The target is the DUF2845 domain-containing protein from Xylophilus rhododendri.

Target sequence: MSCAPAFAAEQSLSCNGFLVGKGEPAESLIRKCGEPIDFQAVCVSLLQINANERPIRSEAERMLLASHCVRMDEWLYDRGPGTFYGIVRIRDGVVESVRDGARGR

Starting nanobody binder, numbered sequentially along the chain: QVKLQESGGGLVQPGGSLRLSCASSVPISIFLRMGWYRQAPGKQRELVAGIFNVGVTEYADSVKGRFTISRDDAKNTVFLQMNSLTTEDTAVYYCNAGGSRLGRRPDYWGQGTQVTVSS

Predicted complex (target, then binder):
């Protein structure tokens, strides 16, 4: 049974002794982790979002999902020497996911 | 070239209201945060209200409940609604648009608009 393989959406960002993960309000992210060192707006395909949740049922559904995206912001956090950068995706003011970025210093 | 233009300042009686506007020459979505600072004579510039690109707002304790910051991305404008004004709110109000902590995206400032609360 492999209905929930480990994927980036389940990661957390560790900041100042706190953990921040999916579902955290952005206000709390800022309070716990401060401001990001960089950021960008992204438009995340519904196909990509749905593929992380469940199998696509038909070619028609796949084409429909591929034609739409959800606007999100990605915030980059420096986690210190010898670590990967943290990339926090924020959707409608709430943390959507956390993933590793490039290897830091 | 980024330009921020404040408007809406003026003279108002105590208890009155003013609405400040800050128009940006570029889309405001490119800034991490925008906000309003104020400086009264003889005092340091202080944060009044801020709004992050993800919608989170912040307020100085002295203005909570009286002032509301908002943004209209389609108009490239940030607003400050100021209600229940007192003489303590008299200051020059500056619009600020801020970037990343690394200094790779600089801060921008407007030239300021005077708000005077006096009977």
């Amino acid at each position: 049974m492999s209905c929930a393989p480990a994927f980036a959406a389940e990661q957390s960002l560790s900041c100042n002794g706190f953990l921040v993960g999916k579902g955290e309000p952005a206000e709390s992210l800022i309070r716990k982790c401060g401001e990001p060192i960089d950021f960008q707006a992204v438009c995340v395909s519904l196909l990509q979002i749905n593929a992380n949740e469940r199998p696509i049922r038909s070619e028609a559904e796949r084409m429909l999902l591929a034609s739409h995206c959800v606007r999100m912001d990605e915030w980059l956090y420096d986690r210190g020497p010898g670590t990967f950068y943290g990339i926090v995706r924020i959707r409608d003011g709430v943390v959507e996911s956390v993933r590793d970025g490039a290897r830091g210093r | 070239q980024v330009k921020l233009q404040e408007s809406g300042g003026g003279l108002v009686q105590p208890g009155g209201s003013l609405r400040l506007s800050c128009a940006s020459s570029v889309p405001i979505s490119i800034f991490l945060r925008m906000g309003w600072y104020r400086q009264a004579p003889g005092k340091q510039r202080e944060l009044v209200a801020g709004i992050f690109n993800v919608g989170v707002t912040e307020y100085a304790d002295s203005v909570k409940g009286r002032f509301t910051i908002s943004r209209d991305d389609a108009k490239n404008t940030v607003f400050l609604q100021m209600n229940s004004l007192t003489t303590e709110d008299t200051a020059v109000y500056y619009c600020n648009a801020g970037g990343s902590r690394l200094g790779r995206r600089p801060d921008y400032w407007g030239q300021g608009t005077q708000v005077t609360v006096s009977s």

Every structure and binding effect described here comes from computation, and none was measured.

Design 1 puts aspartate in place of Ser100, alanine in place of Arg101 and asparagine in place of Arg105 in the binder's CDR3 loop. Ser100 grazes target Ile37 and Asp38, Arg101 grazes Ile37, and Arg105 has no steady contact. Are these substitutions tolerated without loss of affinity?

Result: No, predicted affinity falls sharply, and no reliable binding pose emerges. Making the loop more negative near target Asp38 may cause repulsion. The starting binder remains the current lead.

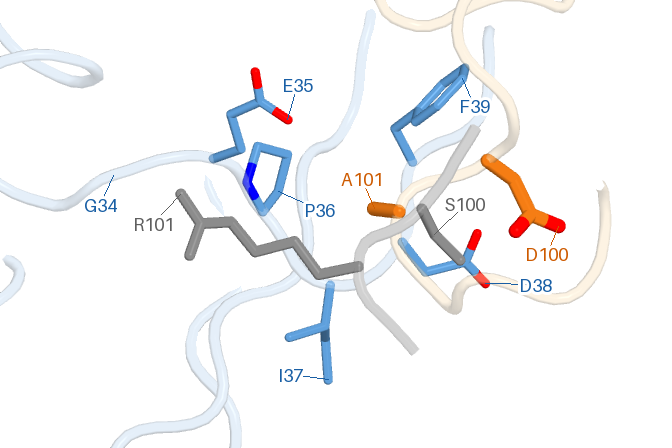
Alanine in place of Arg101 and aspartate in place of Ser100 near target Glu35 to Phe39, with old side chains gray, new ones orange and target residues blue. These views use one predicted model apiece and draw its polar contacts as dashes; the text counts only contacts that most of the models share.

Design 2 has isoleucine in place of Val56, tyrosine in place of Arg101 and histidine in place of Arg105. Val56, in CDR2, rests on the target's helical Ala26, Glu27 and Ile30, while the arginines contribute little contact. Would the complex be more or less stable?

Result: Much less stable, by prediction, with an uncertain pose. Crowding at the helix or lost positive charge could be responsible.

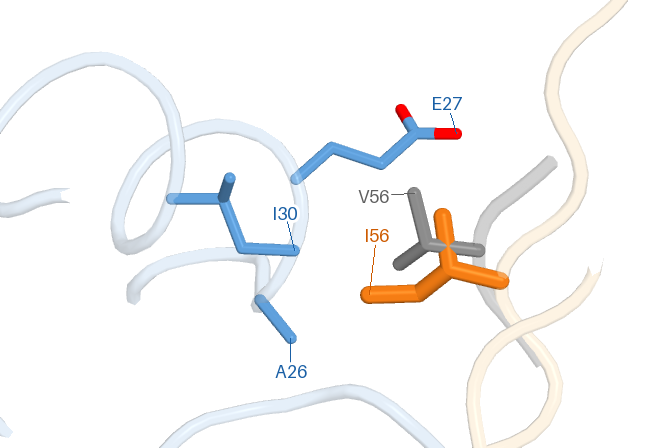
Isoleucine in place of Val56, beside target Ala26, Glu27 and Ile30.

Design 3 has proline in place of Val54 and lysine in place of Arg101. Val54, in CDR2, packs against target Asp73, Trp75 and Ile90, and Arg101 brushes Ile37. What would you expect this to do to binding?

Result: Probably weaken it greatly, as the binder cannot be placed with confidence. Lysine keeps the charge, so suspicion falls on proline distorting CDR2.

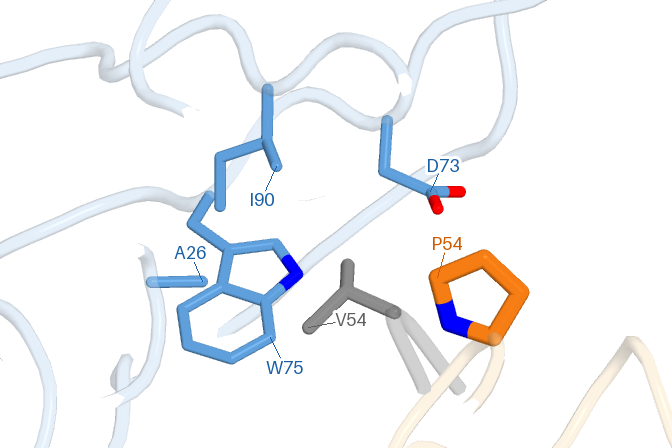
Proline in place of Val54, overlaid on the earlier pose near target Asp73, Trp75 and Ile90.

Design 4 has alanine in place of Ser100 and phenylalanine in place of Leu102. Both original residues skim target Ile37, and Ser100 also skims Asp38. Is the binder likely to become stickier?

Result: No, predicted binding is about unchanged, and the current lead stays. Ala100 lightly touches target Asp38 and Phe39, Phe102 finds no steady partner, and binder Phe52 adds contact with target Trp75. Neither new side chain appears to bury much surface.

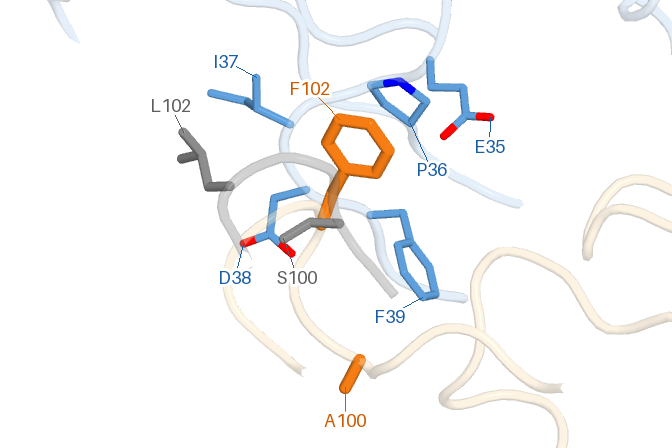
Alanine in place of Ser100 and phenylalanine in place of Leu102 near target Ile37 to Phe39, with the old binder overlaid on the new pose.

Design 5 has only proline in place of Ser100, which just reaches target Ile37 and Asp38. Is this a gain, a loss or neutral for binding?

Result: A predicted gain, and this becomes the current lead. Pro100 packs against target Pro36, Ile37 and Phe39. Its ring probably suits this nonpolar patch better than serine or alanine, and may also stiffen CDR3.

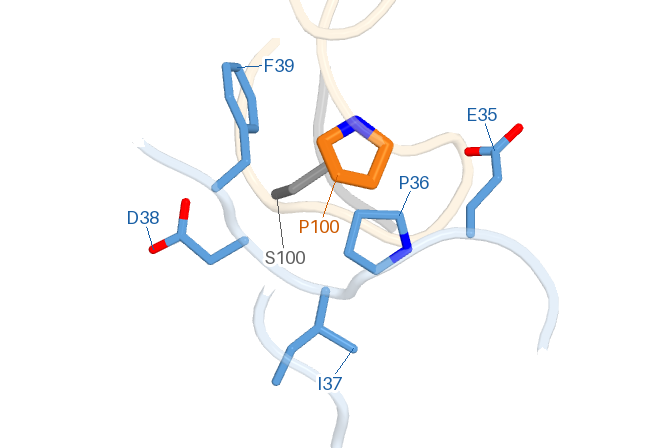
Proline in place of Ser100, beside target Pro36, Ile37 and Phe39.

Design 6 has arginine in place of Phe52, lysine in place of Asn53 and arginine in place of Val54. Phe52 lies against target Ile30, Glu35 and Trp75, Asn53 grazes Phe39, Asp73 and Trp75, and Val54 contacts Asp73, Trp75 and Ile90. True or false: these substitutions strengthen binding.

Result: False; predicted binding is far weaker, with no trustworthy pose. Three long, charged side chains probably fit this largely hydrophobic surface poorly, despite the acids nearby.

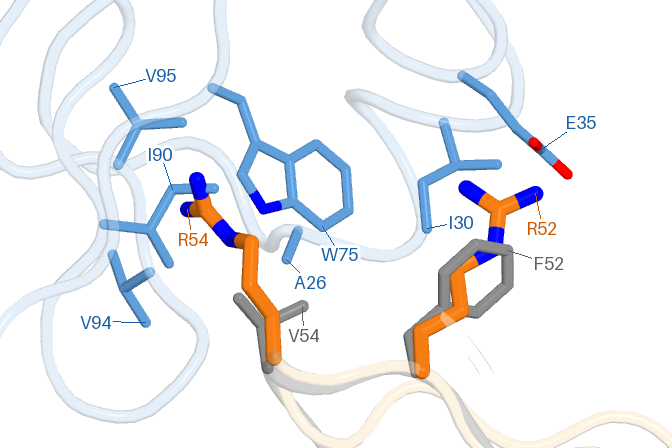
Arginines in place of Phe52 and Val54, overlaid on the earlier pose near target Ile30, Glu35, Trp75 and Ile90.

Design 7 has threonine in place of Ser29 and leucine in place of Val54. Ser29, in CDR1, brushes target Phe39 and Arg71, while Val54 sits against Asp73, Trp75 and Ile90. Are they tolerated without loss of affinity?

Result: No, computed affinity drops steeply and the pose is unresolved. Leucine may be too long for valine's niche, though threonine could share the blame.

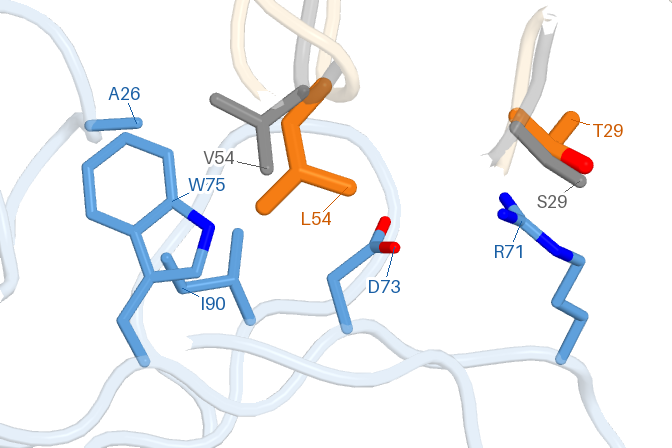
Leucine in place of Val54 and threonine in place of Ser29, overlaid on the earlier pose near target Arg71, Asp73, Trp75 and Ile90.

Design 8 has aspartate in place of Leu32, aspartate in place of Val56 and histidine in place of Arg104. Leu32, in CDR1, nestles among target Glu35, Pro36, Phe39 and Trp75, Val56 meets the helix, and Arg104 has no steady partner. Would the complex be more or less stable?

Result: Far less stable in the model, with no dependable pose. The aspartates remove hydrophobic packing and may repel target Glu35 and Glu27.

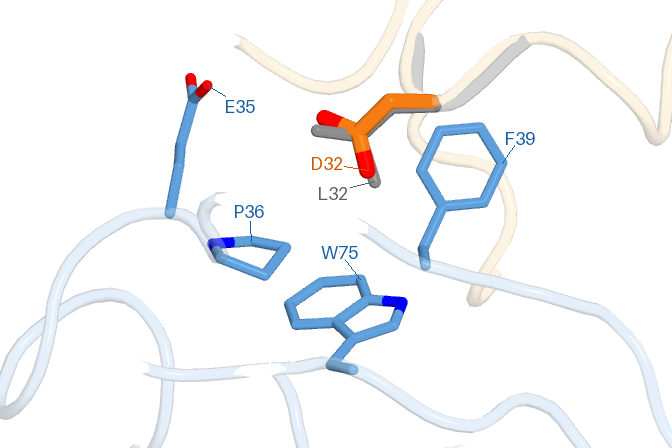
Aspartate in place of Leu32, overlaid on the earlier pose near target Glu35, Pro36, Phe39 and Trp75.

Design 9 has asparagine in place of Arg33, glutamine in place of Asn53 and lysine in place of Pro100. Arg33 forms a salt bridge with target Glu35, Asn53 skims Phe39, Asp73 and Trp75, and Pro100 covers Pro36, Ile37 and Phe39. What would you expect to happen to binding?

Result: It probably weakens greatly, and the binder's position is uncertain. Losing both the salt bridge and the proline's packing is a plausible cause.

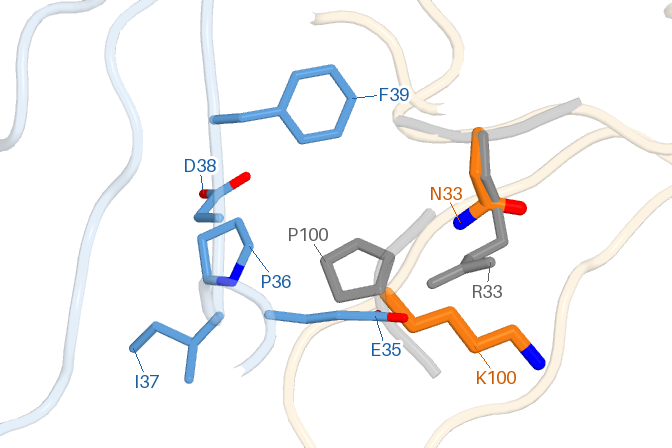
Lysine in place of Pro100 and asparagine in place of Arg33, overlaid on the earlier pose near target Glu35 to Phe39.

Design 10 has arginine in place of the binder's Ile30 and tyrosine in place of Phe52. The isoleucine grazes target Phe39, and Phe52 packs against target Ile30, Glu35 and Trp75. Is the binder likely to become stickier?

Result: Yes, it is predicted to be stickier and becomes the current lead. Tyr52 keeps the ring's contacts and adds a hydrogen bond to target Glu35, while Arg30 still only grazes Phe39. The hydroxyl is the likelier explanation, although the substitutions are not tested separately.

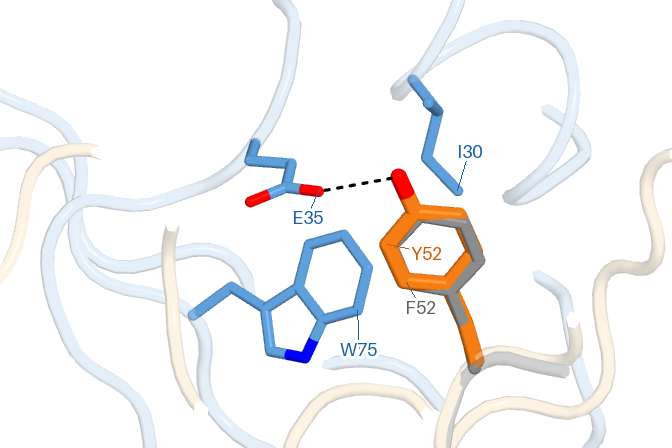
Tyrosine in place of Phe52, beside target Ile30, Glu35 and Trp75.

Design 11 has proline in place of Leu32, isoleucine in place of Val56 and glycine in place of Pro100. Leu32 and Pro100 both press on target Pro36 and Phe39, among other residues, and Val56 rests on the helix. Gain, loss or neutral?

Result: A large predicted loss, without a convincing pose. Three packing positions change together, so the damage cannot be assigned to one.

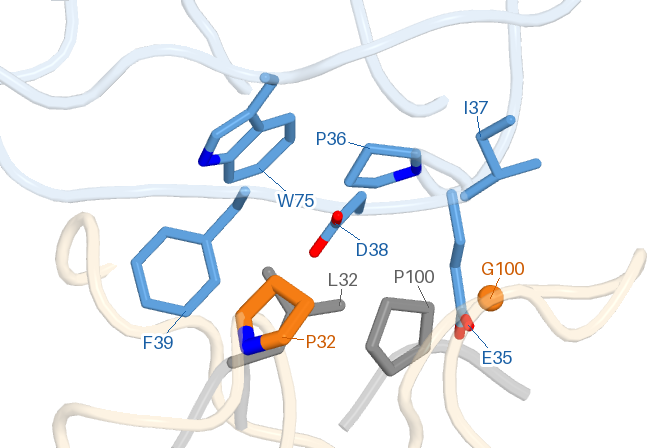
Proline in place of Leu32 and glycine in place of Pro100, near target Pro36, Ile37, Phe39 and Trp75.

Design 12 has only leucine in place of Val56, which touches target Ala26, Glu27 and Ile30. True or false: this strengthens binding.

Result: False; modelled binding is much weaker. Leu56 keeps target Glu27 and Ile30 but loses Ala26. Binder Tyr52 no longer packs against target Trp75, and binder Asn53 shifts its hydrogen bond from Trp75 to Asp73. The longer side chain seems to nudge CDR2 out of position.

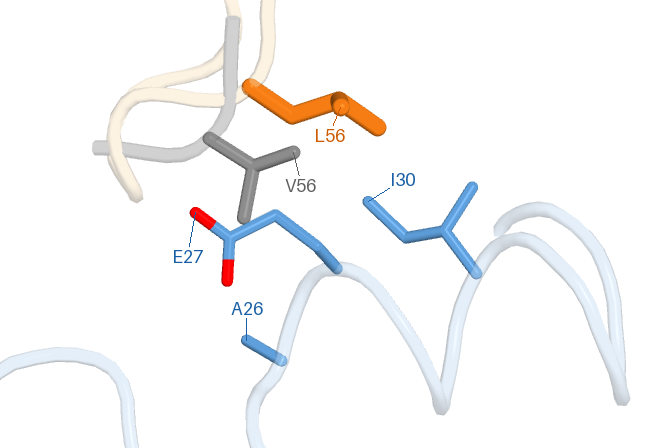
Leucine in place of Val56, beside target Ala26, Glu27 and Ile30.

Design 13 has threonine in place of Phe31 and lysine in place of Leu32. Phe31 just reaches target Phe39, while Leu32 lies among Glu35, Pro36, Phe39 and Trp75. Are they tolerated without loss of affinity?

Result: No, predicted affinity falls heavily and the pose is in doubt. Any attraction between lysine and target Glu35 probably cannot repay the cost of burying a charge against the nonpolar rings.

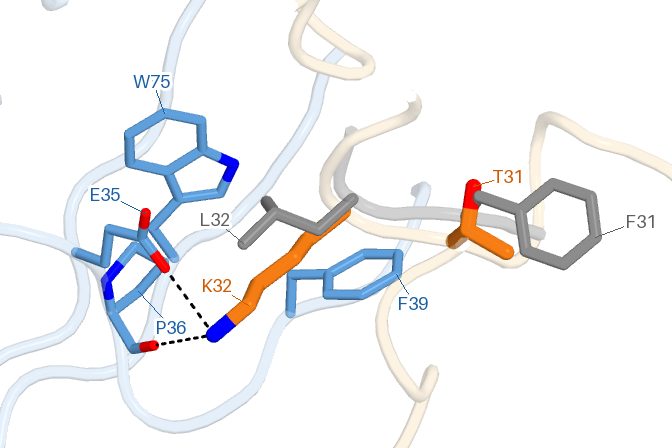
Lysine in place of Leu32 and threonine in place of Phe31, near target Glu35, Pro36, Phe39 and Trp75.

Design 14 has asparagine in place of Arg30, proline in place of Tyr52 and methionine in place of Val54. Arg30 brushes target Phe39, Tyr52 contacts target Ile30, Glu35 and Trp75, and Val54 contacts Asp73, Trp75 and Ile90. Would the complex be more or less stable?

Result: Much less stable, as computed, with no clear pose. Proline lacks tyrosine's aromatic ring and hydroxyl, and methionine may overfill valine's space.

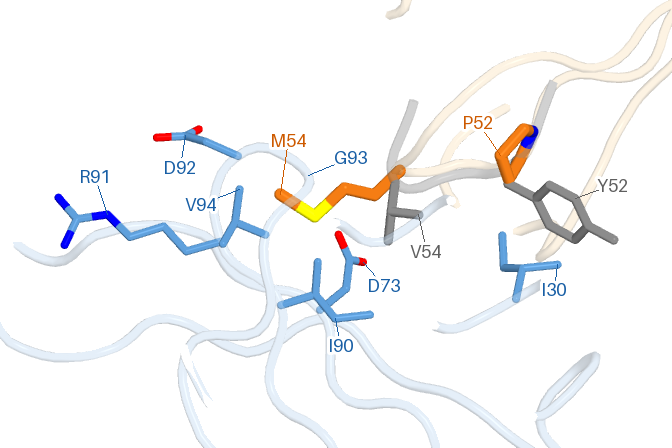
Methionine in place of Val54 and proline in place of Tyr52, overlaid on the earlier pose near target Ile30, Asp73 and Ile90.

Design 15 has only glutamate in place of Val54, which is seated against target Asp73, Trp75 and Ile90. What would you expect this to do to binding?

Result: Probably weaken it severely, as no credible pose is found. This substitution alone is enough, likely because it puts a longer, negative side chain into a hydrophobic niche beside target Asp73.

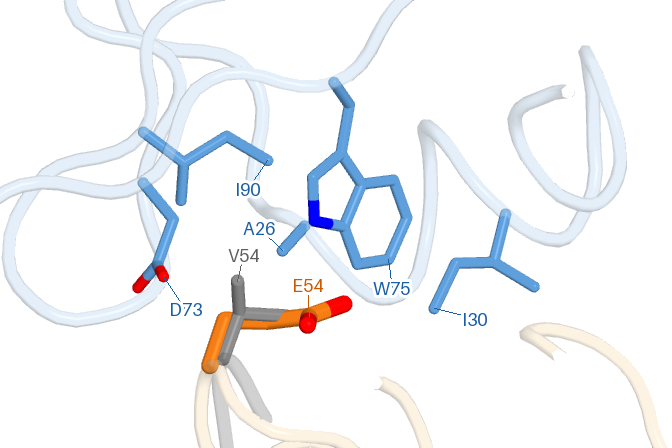
Glutamate in place of Val54, overlaid on the earlier pose near target Asp73, Trp75 and Ile90.

Design 16 has leucine in place of Ile28, phenylalanine in place of Glu58 and tyrosine in place of Pro106, one in each CDR. None of the original residues touches the target steadily. Is the binder likely to become stickier?

Result: Yes, it is expected to be stickier and becomes the current lead. The new residues make no steady contact either, but CDR3 settles differently. Binder Leu102 and Gly103 gain backbone-to-backbone hydrogen bonds with target Ile37, and Leu102 packs against Asp38. Binder Pro100 loses target Pro36, and Arg101 loses its packing and backbone hydrogen bond with Glu35. The benefit seems indirect, and the contacts do not reveal which substitution causes it.

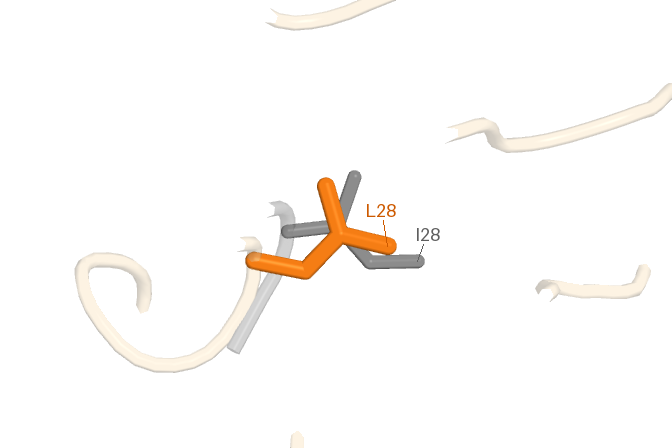
Leucine in place of Ile28, with no target residue close enough to draw.

Design 17 has only tyrosine in place of Gly98, a CDR3 residue with no steady target contact. Gain, loss or neutral?

Result: Neutral by prediction, so the current lead stays. Tyr98 grazes target Glu35, while binder Arg105 loses its salt bridge to that residue. The changes may offset each other, or both may matter little.

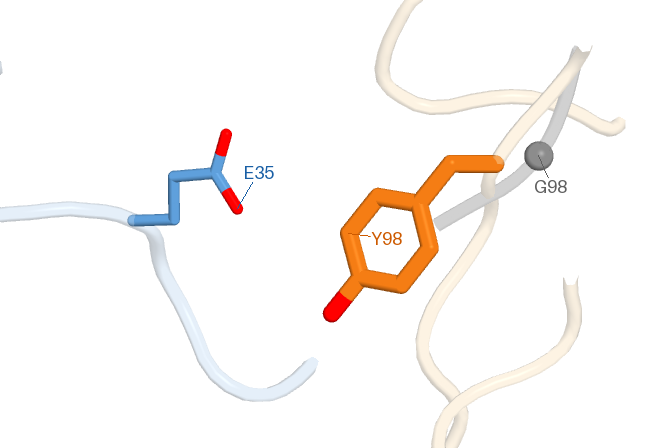
Tyrosine in place of Gly98, near target Glu35.

Design 18 has tyrosine in place of Phe31, aspartate in place of Tyr52 and asparagine in place of Arg101. Phe31 skims target Phe39, and Tyr52 contacts target Ile30, Glu35 and Trp75. Arg101 now forms a salt bridge with target Asp38, packs against Phe39 and hydrogen-bonds to its backbone. True or false: these substitutions strengthen binding.

Result: False; predicted binding is far weaker and the pose unreliable. Asparagine cannot keep the salt bridge, and aspartate may repel target Glu35.

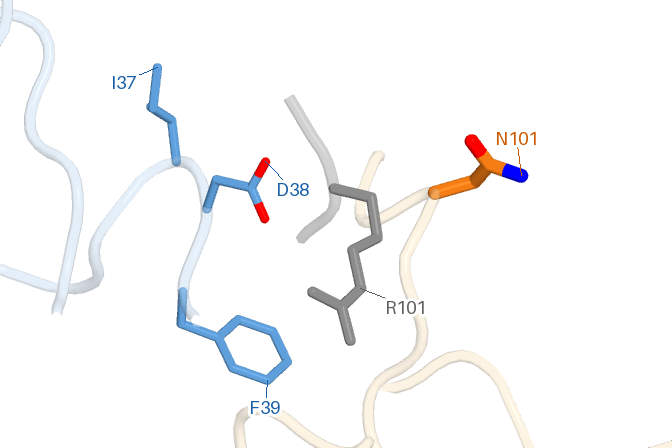
Asparagine in place of Arg101, overlaid on the earlier pose near target Ile37, Asp38 and Phe39.

Design 19 has only serine in place of Tyr52, which packs against target Ile30, Glu35 and Trp75 and hydrogen-bonds to Glu35. Is it tolerated without loss of affinity?

Result: No, predicted affinity drops greatly. Ser52 has no steady target contact, although binder Pro100 picks up packing with Glu35. A hydroxyl seems of little use here without the ring that fills the space and extends its reach.

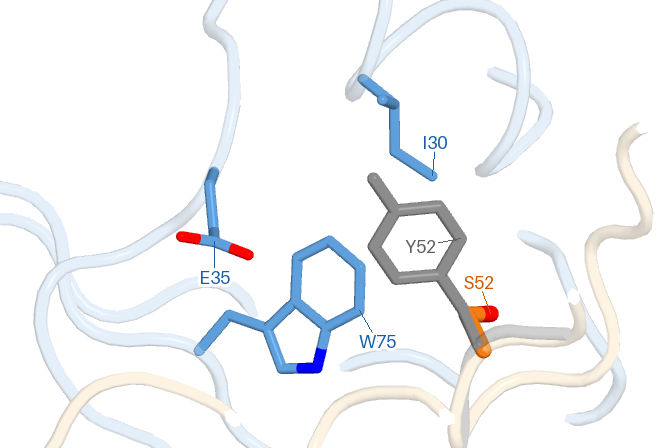
Serine in place of Tyr52, near target Ile30, Glu35 and Trp75.

The best overall is design 16, predicted to bind far better than the starting nanobody, with a confidently modelled interface. It carries Pro100 from design 5, Arg30 and Tyr52 from design 10, and its own Leu28, Phe58 and Tyr106.

Its sequence: QVKLQESGGGLVQPGGSLRLSCASSVPLSRFLRMGWYRQAPGKQRELVAGIYNVGVTFYADSVKGRFTISRDDAKNTVFLQMNSLTTEDTAVYYCNAGGPRLGRRYDYWGQGTQVTVSS

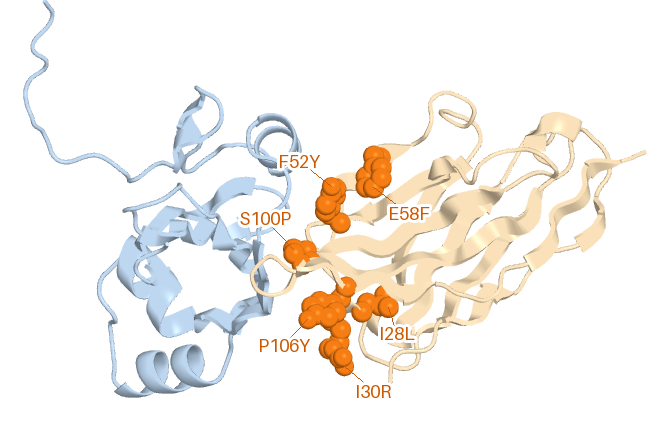
The whole final complex, with the target pale blue, the binder pale orange and side chains that differ from the start as orange spheres.

For this target, the predictions favor close-fitting hydrophobic side chains around its Trp75 and Phe39. That means leucine at binder position 32, an aromatic ring at 52, preferably tyrosine to hydrogen-bond with target Glu35, and proline at 100 against target Ile37 and Phe39. Compact valines suit binder position 54, beside target Trp75 and Ile90, and position 56, against the helix.

The favored model adds polar contacts around this core. Binder Arg33 and Arg105 pair with target Glu35, though the Arg105 bridge appears dispensable, and Arg101 pairs with target Asp38. Binder Asn53 hydrogen-bonds to target Trp75, and the backbone of binder residues 102 and 103 bonds to that of target Ile37. Positions outside the interface may help shape these contacts.

The predictions argue against charges at the binder's packing positions, longer side chains at 54 or 56, removing the ring at 52, and giving up the arginines that face the target's acids. Single substitutions support these warnings at 52, 54 and 56, while the rest are inferred from combined changes.